# Antibody variants against a HicB-like antitoxin

A tyrosine on one of the target's strands was the landmark of this site, with all three heavy-chain CDR loops of the starting antibody Fv gathered around it. The target was a HicB-like antitoxin domain-containing protein from candidate-phyla bacteria. All structures were predicted, and every binding outcome was computed from them rather than measured.

Target sequence: MKKTIKELQFKVIIEQDEDGWYVASVPELEGCYTQGKTVEQVRERIKEVIRLVLETDKTAIKAKLQHPISTPNFLGIEDISIQYA

Starting Fv: VH: QVQLVESGGGVVRPGRSLRLSCAASGFALFRYRMNWVRQAPGKGLEWVAYIFQFGDAKYYRDSVKGRFTISRDDSKNTLYLQMNSLRTEDTAVYYCARVNAVIYGRTHKVFYMDVWGLGTTVTVSS VL: DIVMTQSPLSLSVTPGEPASISCRSSQSLLNSKGLNKLDWYLQKPGHSPQLLIYLASNRFSGVPDRFSGSGSGTEYTLKISRVEAEDVGVYYCMQSVRKPYTFGQGTKLEIK

Here is the predicted structure of the unmutated complex.
Amino acid sequence: MKKTIKELQFKVIIEQDEDGWYVASVPELEGCYTQGKTVEQVRERIKEVIRLVLETDKTAIKAKLQHPISTPNFLGIEDISIQYA
Amino acid sequence: QVQLVESGGGVVRPGRSLRLSCAASGFALFRYRMNWVRQAPGKGLEWVAYIFQFGDAKYYRDSVKGRFTISRDDSKNTLYLQMNSLRTEDTAVYYCARVNAVIYGRTHKVFYMDVWGLGTTVTVSS
Amino acid sequence: DIVMTQSPLSLSVTPGEPASISCRSSQSLLNSKGLNKLDWYLQKPGHSPQLLIYLASNRFSGVPDRFSGSGSGTEYTLKISRVEAEDVGVYYCMQSVRKPYTFGQGTKLEIK
């Protein structure tokens, strides 16, 4: 059985808190946030959190497949690409 | 249908231990930071402990540091508070609370406790 | 630790009349990004606390618009424009600018 790979892009907002943690959030996914000690770490962690949210929230994945790119008000958001089969 | 239910409270003598559990339902615990907050009889609210997703950081109020351990098991959707060397001043109702984030303005994340548990009572007395 | 002081500690209000609760902090609650890290909670009799206001002035989802918050720095106010029976309970302010996070001592609101 062959699976079709789909590229999905999410806006990710990364901000550094007062304790030095980089905190990432995903405006398109309610309650989707995490942190890391470096920008590189939080980028990898938010990708993993996004995958877990998409695996557990059928409404979120269905909506995202219809609108692979979503741009609310622009505030300096970074695009994260996820390959999904 | 989002709910937090604490358990594991009871009556114990000073110096003993209890483990509190906080069972989450209607949402996936791995997405959220969590707090424990307590309320002594007839008193106000007091923050106890805070844990990040994946256990990245744990914070405690000074009076419980070294005696209490916050932990989480995301596969069981459950938060824990291990309370050792209990003292009479630890007598309280213990609440767990979910920490959520909202984007304020354009980019700033704001954290607040949007879901609170029902509470479990811990009584430490001779 | 940041000390949070509420006043009054208790008030009785005739239904339909306004109520005002103040919260003072021993240090500024303004964080490095200009946000006032002050939240208000209500604990109704026999219930767990519930969030009312975050960042001093923003109503949480589902909170009636008769609740409003104001203030900055070290002084904050929660106002109820017309008190209703379901507003009975204890109101707490909480700061989240610096650990340990701390609450005010609570303000009990009763109906006359």

Numbering is sequential along each chain, which makes that tyrosine target Y33. Each variant was built on the baseline, the best design at that point, and compared with it.

## Heavy-chain D56W

In CDR-H2, D56 lay against target W21, hydrogen-bonded to Q35 and formed a salt bridge with R45. With tryptophan there, predicted affinity fell. The variant could not be placed reliably, but a bulky, neutral ring would presumably forfeit the charge pairing.

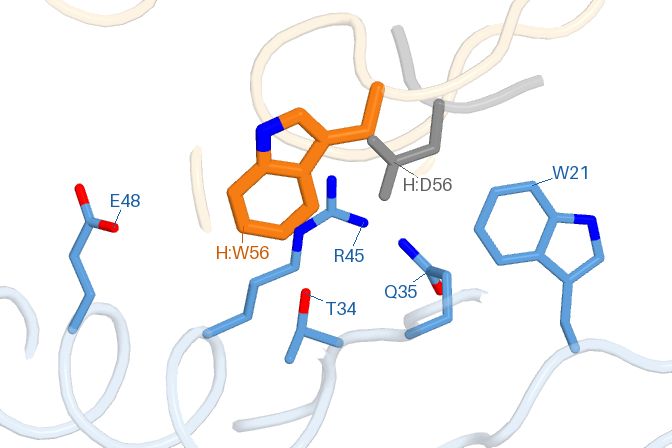
Heavy-chain D56W beside target W21, Q35 and R45, with the old side chain gray, the new one orange and target residues blue. Here and below, any dashes link polar atoms that lie close in one sampled model; a bond that most other predictions lack is treated as absent in the text.

## Heavy-chain K109W

K109 in CDR-H3 stretched across target E15, V23, A24 and S25. It formed a salt bridge and a backbone hydrogen bond with E15, and also bonded to target S25 and the I13 backbone. Tryptophan left predicted affinity about level and was not kept.

The ring touched target I13, V23 and S25, and the backbone bond survived. Elsewhere, heavy-chain R31 paired with target D57, and heavy-chain T107 met target I77. These gains may have offset the lost polar contacts.

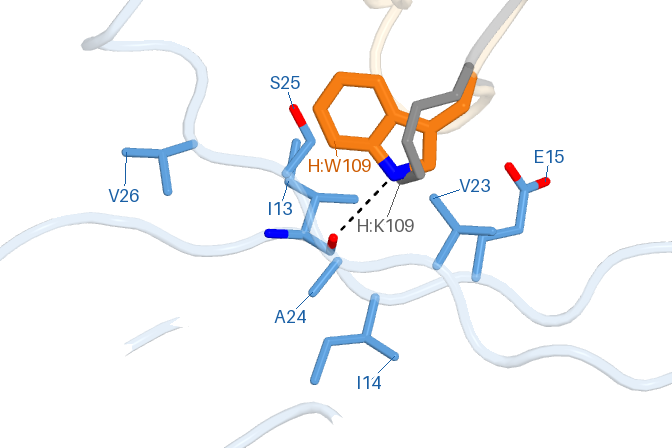
Heavy-chain K109W with target I13, E15, V23 and S25.

## Heavy-chain Q53T

Q53 in CDR-H2 rested on target Y33 and hydrogen-bonded to its backbone and to target Q35. The threonine variant performed much like the baseline in silico and was set aside. T53 gave up Y33 but bonded to Q35 through both backbone and side chain, which probably compensated.

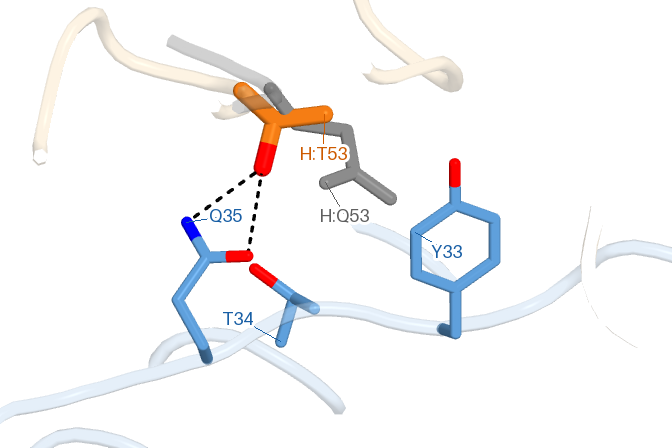
Heavy-chain Q53T next to target Y33, T34 and Q35.

## Heavy-chain F54Y

F54 in CDR-H2 touched V49 on a target helix. Its replacement with tyrosine was predicted to boost binding, and this variant became the baseline.

Y54 lay against target R45 and hydrogen-bonded to E48, while heavy-chain F30, R31 and I103 picked up contacts. A ring with a polar tip plausibly suited this charged stretch of helix, although the E48 bond did not persist in every later model.

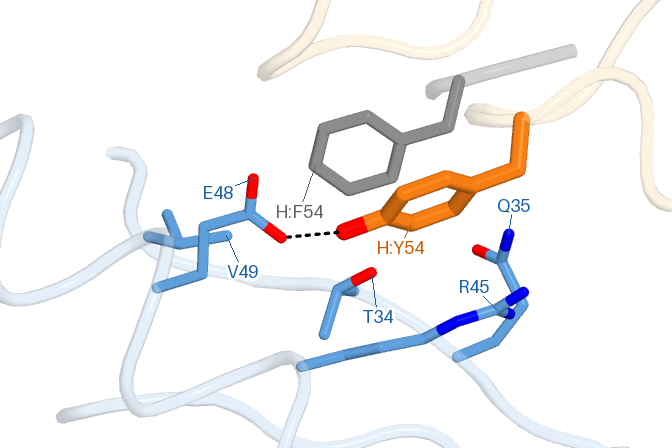
Heavy-chain F54Y near target R45, E48 and V49.

## Heavy-chain F30K

F30 in CDR-H1 leaned on target E48 and L52. Lysine made no appreciable difference to predicted binding, so phenylalanine stayed. K30 still reached L52 and formed a salt bridge with E48, apparently an even trade for the aromatic surface.

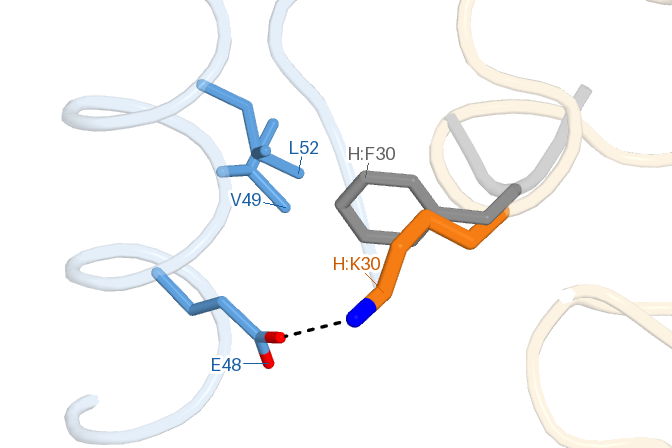
Heavy-chain F30K alongside target E48, V49 and L52.

## Heavy-chain R31K

R31, also in CDR-H1, hydrogen-bonded to the backbone of target loop residues E30 and G31 and touched L52. Predicted affinity decreased sharply with lysine. No dependable pose emerged, but since the charge was unchanged, the loss pointed to arginine's reach and its broad array of hydrogen-bond donors.

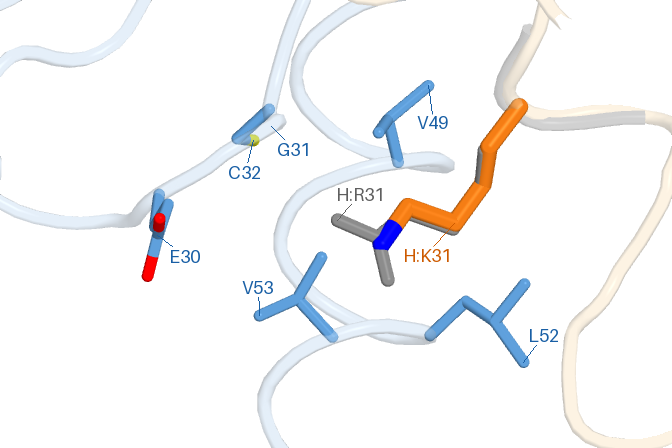
Heavy-chain R31K with target E30, G31 and L52.

## Heavy-chain D56G

This replacement removed the side chain that engaged target W21, Q35 and R45. The variant underperformed badly in silico, and its placement was too uncertain to interpret. Glycine probably surrendered those contacts and may also have loosened CDR-H2.

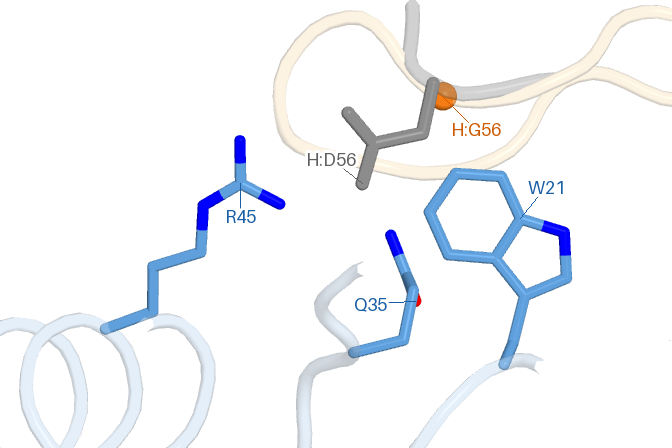
Heavy-chain D56G, laid onto the earlier design's pose, with target W21, Q35 and R45.

## Heavy-chain K109I

The baseline still carried K109, paired with target E15 and lying across V23, A24 and S25. Predicted affinity rose with isoleucine, which was carried forward.

I109 lost the salt bridge but kept the backbone bond to E15, and it fitted against target I13, E15, V23, A24 and S25. Heavy-chain H108 now bonded to E15, and heavy-chain F111 reached V23. A compact hydrophobic group seemed to suit this largely nonpolar patch, with a neighbour attending to the glutamate.

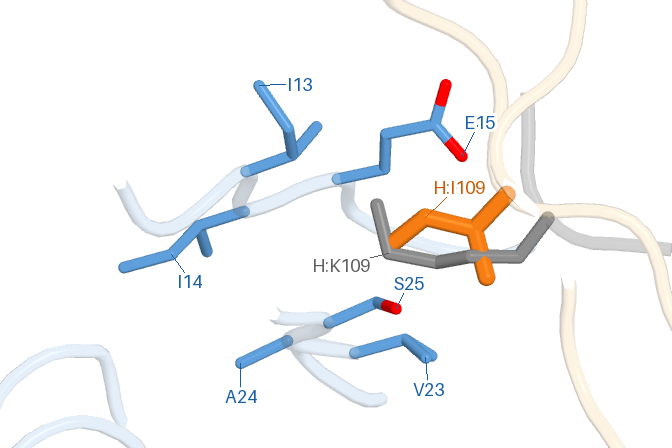
Heavy-chain K109I among target I13, E15, V23, A24 and S25.

## Heavy-chain A101Y

The small A101 in CDR-H3 sat against target Y33. Tyrosine at this position was expected to hurt binding.

Y101 touched target S25, G31, C32 and Y33 and bonded to the backbone of V26 and L29. However, heavy-chain R31, Y54 and I109 lost their respective contacts with target L52, E48 and I13. The ring may have won its local contacts by displacing the rest of the interface.

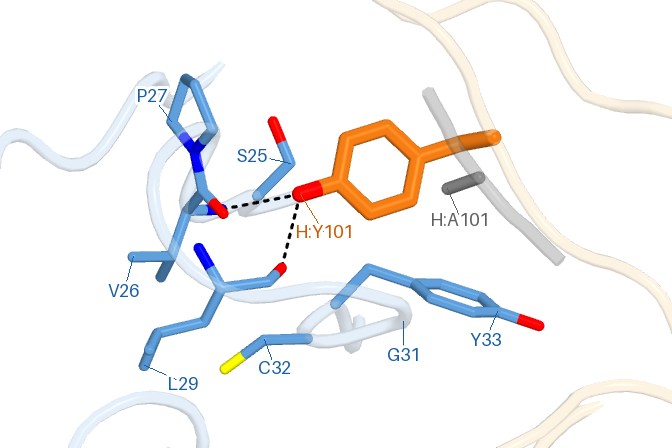
Heavy-chain A101Y amid target S25, V26, L29, G31 and Y33.

## Heavy-chain F52Q

F52 in CDR-H2 pressed against target W21 and Q35. Glutamine was predicted to diminish binding. Q52 retained only Q35, and heavy-chain A57 also parted from W21, suggesting that the tryptophan needed a broad nonpolar partner. Heavy-chain H108 and I109 lost contacts as well.

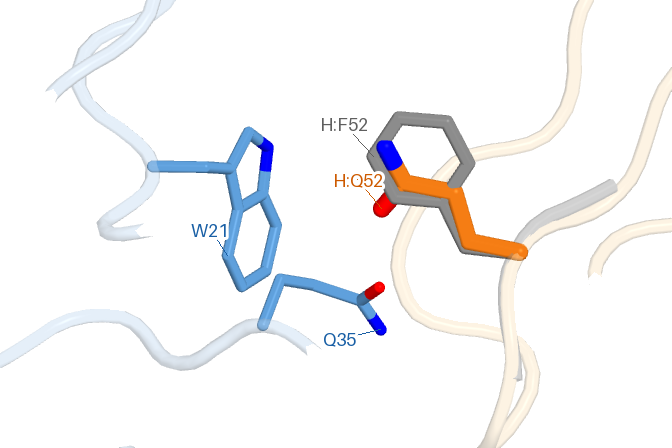
Heavy-chain F52Q beside target W21 and Q35.

## Heavy-chain Q53N

In this baseline, Q53 touched target Y33, bonded to its backbone and used its own backbone to bond to target Q35. Shortening it to asparagine decreased predicted affinity. N53 stayed with Q35 but lost Y33, probably because its amide could no longer reach.

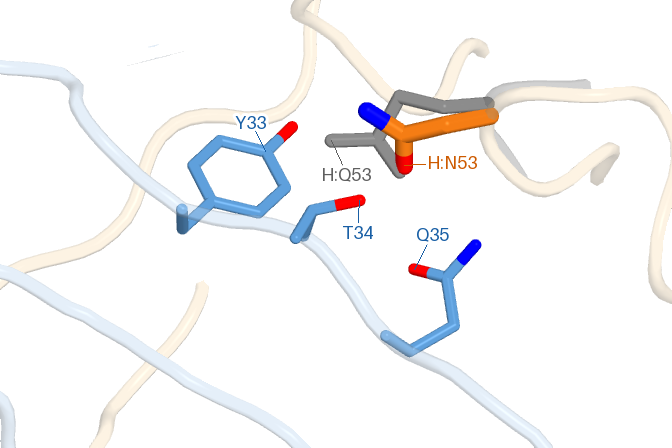
Heavy-chain Q53N with target Y33, T34 and Q35.

## Heavy-chain R31K on F54Y+K109I

Here R31 held the backbone of target E30 and G31 and rested on L52 and V53. The lysine variant underperformed by a wide margin in silico.

K31 lay along target V49, L52 and V53 without either loop bond, and heavy-chain H108 let go of target E15. This supported the inference that arginine's hydrogen bonds mattered more than charge or packing alone.

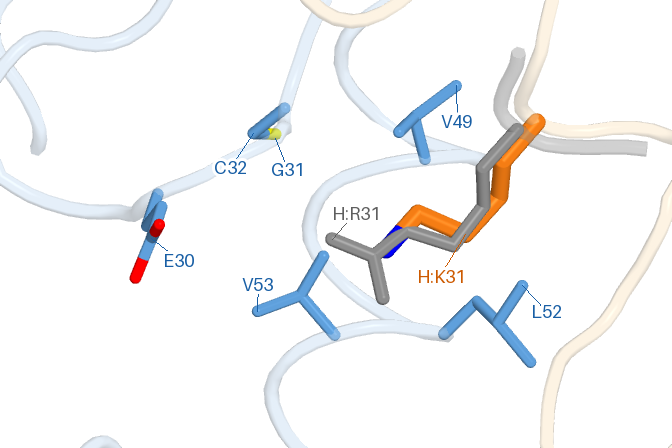
Heavy-chain R31K near target E30, G31, V49, L52 and V53.

## Heavy-chain Q53V

Valine replaced the glutamine that linked target Y33 and Q35. Predicted affinity fell steeply.

V53 touched target T34 and kept the backbone bond to Q35, but its Y33 contacts vanished, as did the bond from heavy-chain H108 to target E15. The similarly shaped threonine had been tolerated on an earlier baseline, so the missing ingredient was likely a side-chain hydrogen bond.

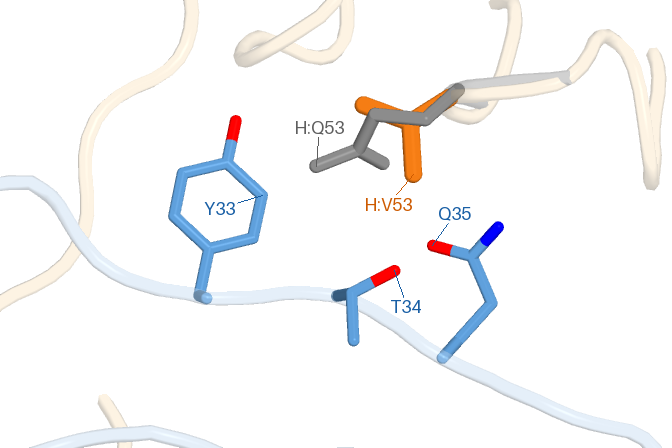
Heavy-chain Q53V alongside target Y33, T34 and Q35.

## Heavy-chain D56V

D56 still contacted target W21, Q35 and R45. Exchanging it for valine was expected to hurt binding severely.

V56 kept only the W21 contact. Heavy-chain Q53 and Y54 also lost hydrogen bonds, and new ones from heavy-chain Y59 and light-chain K33 evidently did not compensate. Together with the tryptophan and glycine results, this suggested that the position depended on its carboxylate.

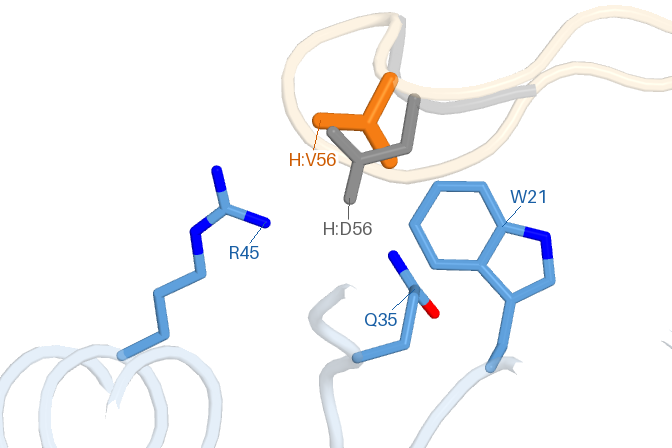
Heavy-chain D56V next to target W21, Q35 and R45.

## Heavy-chain I103V

I103 in CDR-H3 touched target I13 and P27. The valine variant outperformed the baseline in silico and took its place.

V103 kept both partners. Light-chain K33 gained packing against target E15 and a bond to the Q16 backbone, while heavy-chain I109 lost its packing against E15. The smaller residue may have let nearby loops settle differently, but its own contacts did not explain the gain.

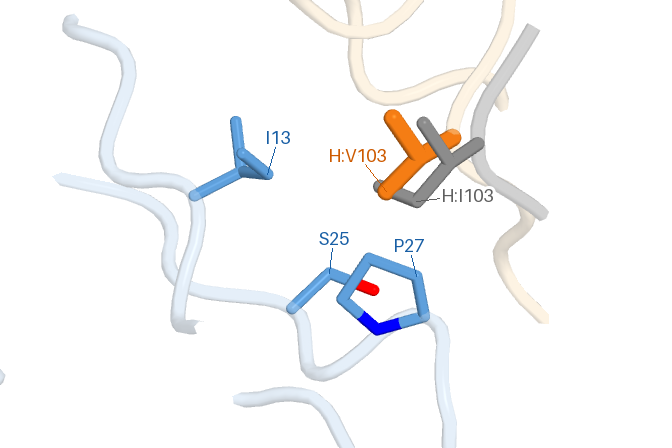
Heavy-chain I103V with target I13, S25 and P27.

## Heavy-chain I109W

I109 covered target I13, V23, A24 and S25 and made a backbone bond to E15. Tryptophan was predicted to diminish binding greatly.

W109 spread over target I13, I14, E15, V23 and S25 but lost A24 and the backbone bond. Heavy-chain F111 left target V23, and light-chain K33 lost its bond to target Q16. Tryptophan had earlier matched lysine, but here it replaced a more favorable residue, and its bulk probably disturbed a closer fit.

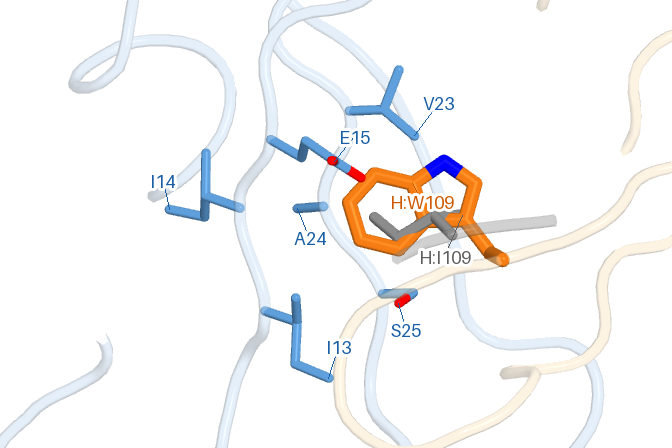
Heavy-chain I109W among target I13, I14, E15, V23, A24 and S25.

## Heavy-chain F54Y+I103V+K109I

The best design carried these three replacements. Its predicted affinity was far above that of the start, and its interface was modelled with moderate confidence.

Final Fv: VH: QVQLVESGGGVVRPGRSLRLSCAASGFALFRYRMNWVRQAPGKGLEWVAYIFQYGDAKYYRDSVKGRFTISRDDSKNTLYLQMNSLRTEDTAVYYCARVNAVVYGRTHIVFYMDVWGLGTTVTVSS VL: DIVMTQSPLSLSVTPGEPASISCRSSQSLLNSKGLNKLDWYLQKPGHSPQLLIYLASNRFSGVPDRFSGSGSGTEYTLKISRVEAEDVGVYYCMQSVRKPYTFGQGTKLEIK

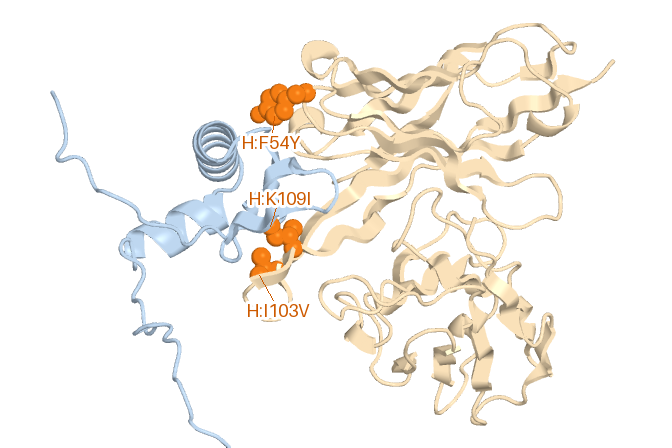
The final complex, with the target pale blue, the binder pale orange and the side chains of heavy-chain F54Y+I103V+K109I as orange spheres.

## What this target wanted from a binder

The predictions favored a set of precise polar anchors on the heavy chain: arginine at 31 for the backbone of target E30 and G31, aspartate at 56 for target Q35 and R45, and a side chain at 53 able to hydrogen-bond to target Y33 or Q35, as glutamine and threonine did.

Around these anchors, they favored heavy-chain phenylalanine at 52 against target W21, tyrosine at 54 against the helix, and compact hydrophobic residues, valine at 103 and isoleucine at 109, over the patch around target I13 and V23. Heavy-chain position 30 accepted either phenylalanine or lysine.

The models argued against removing or shortening the anchors' hydrogen-bonding groups, even through replacements as mild as R31K or Q53N, and against large rings at heavy-chain 101 and 109, where touching more of the target did not increase predicted affinity.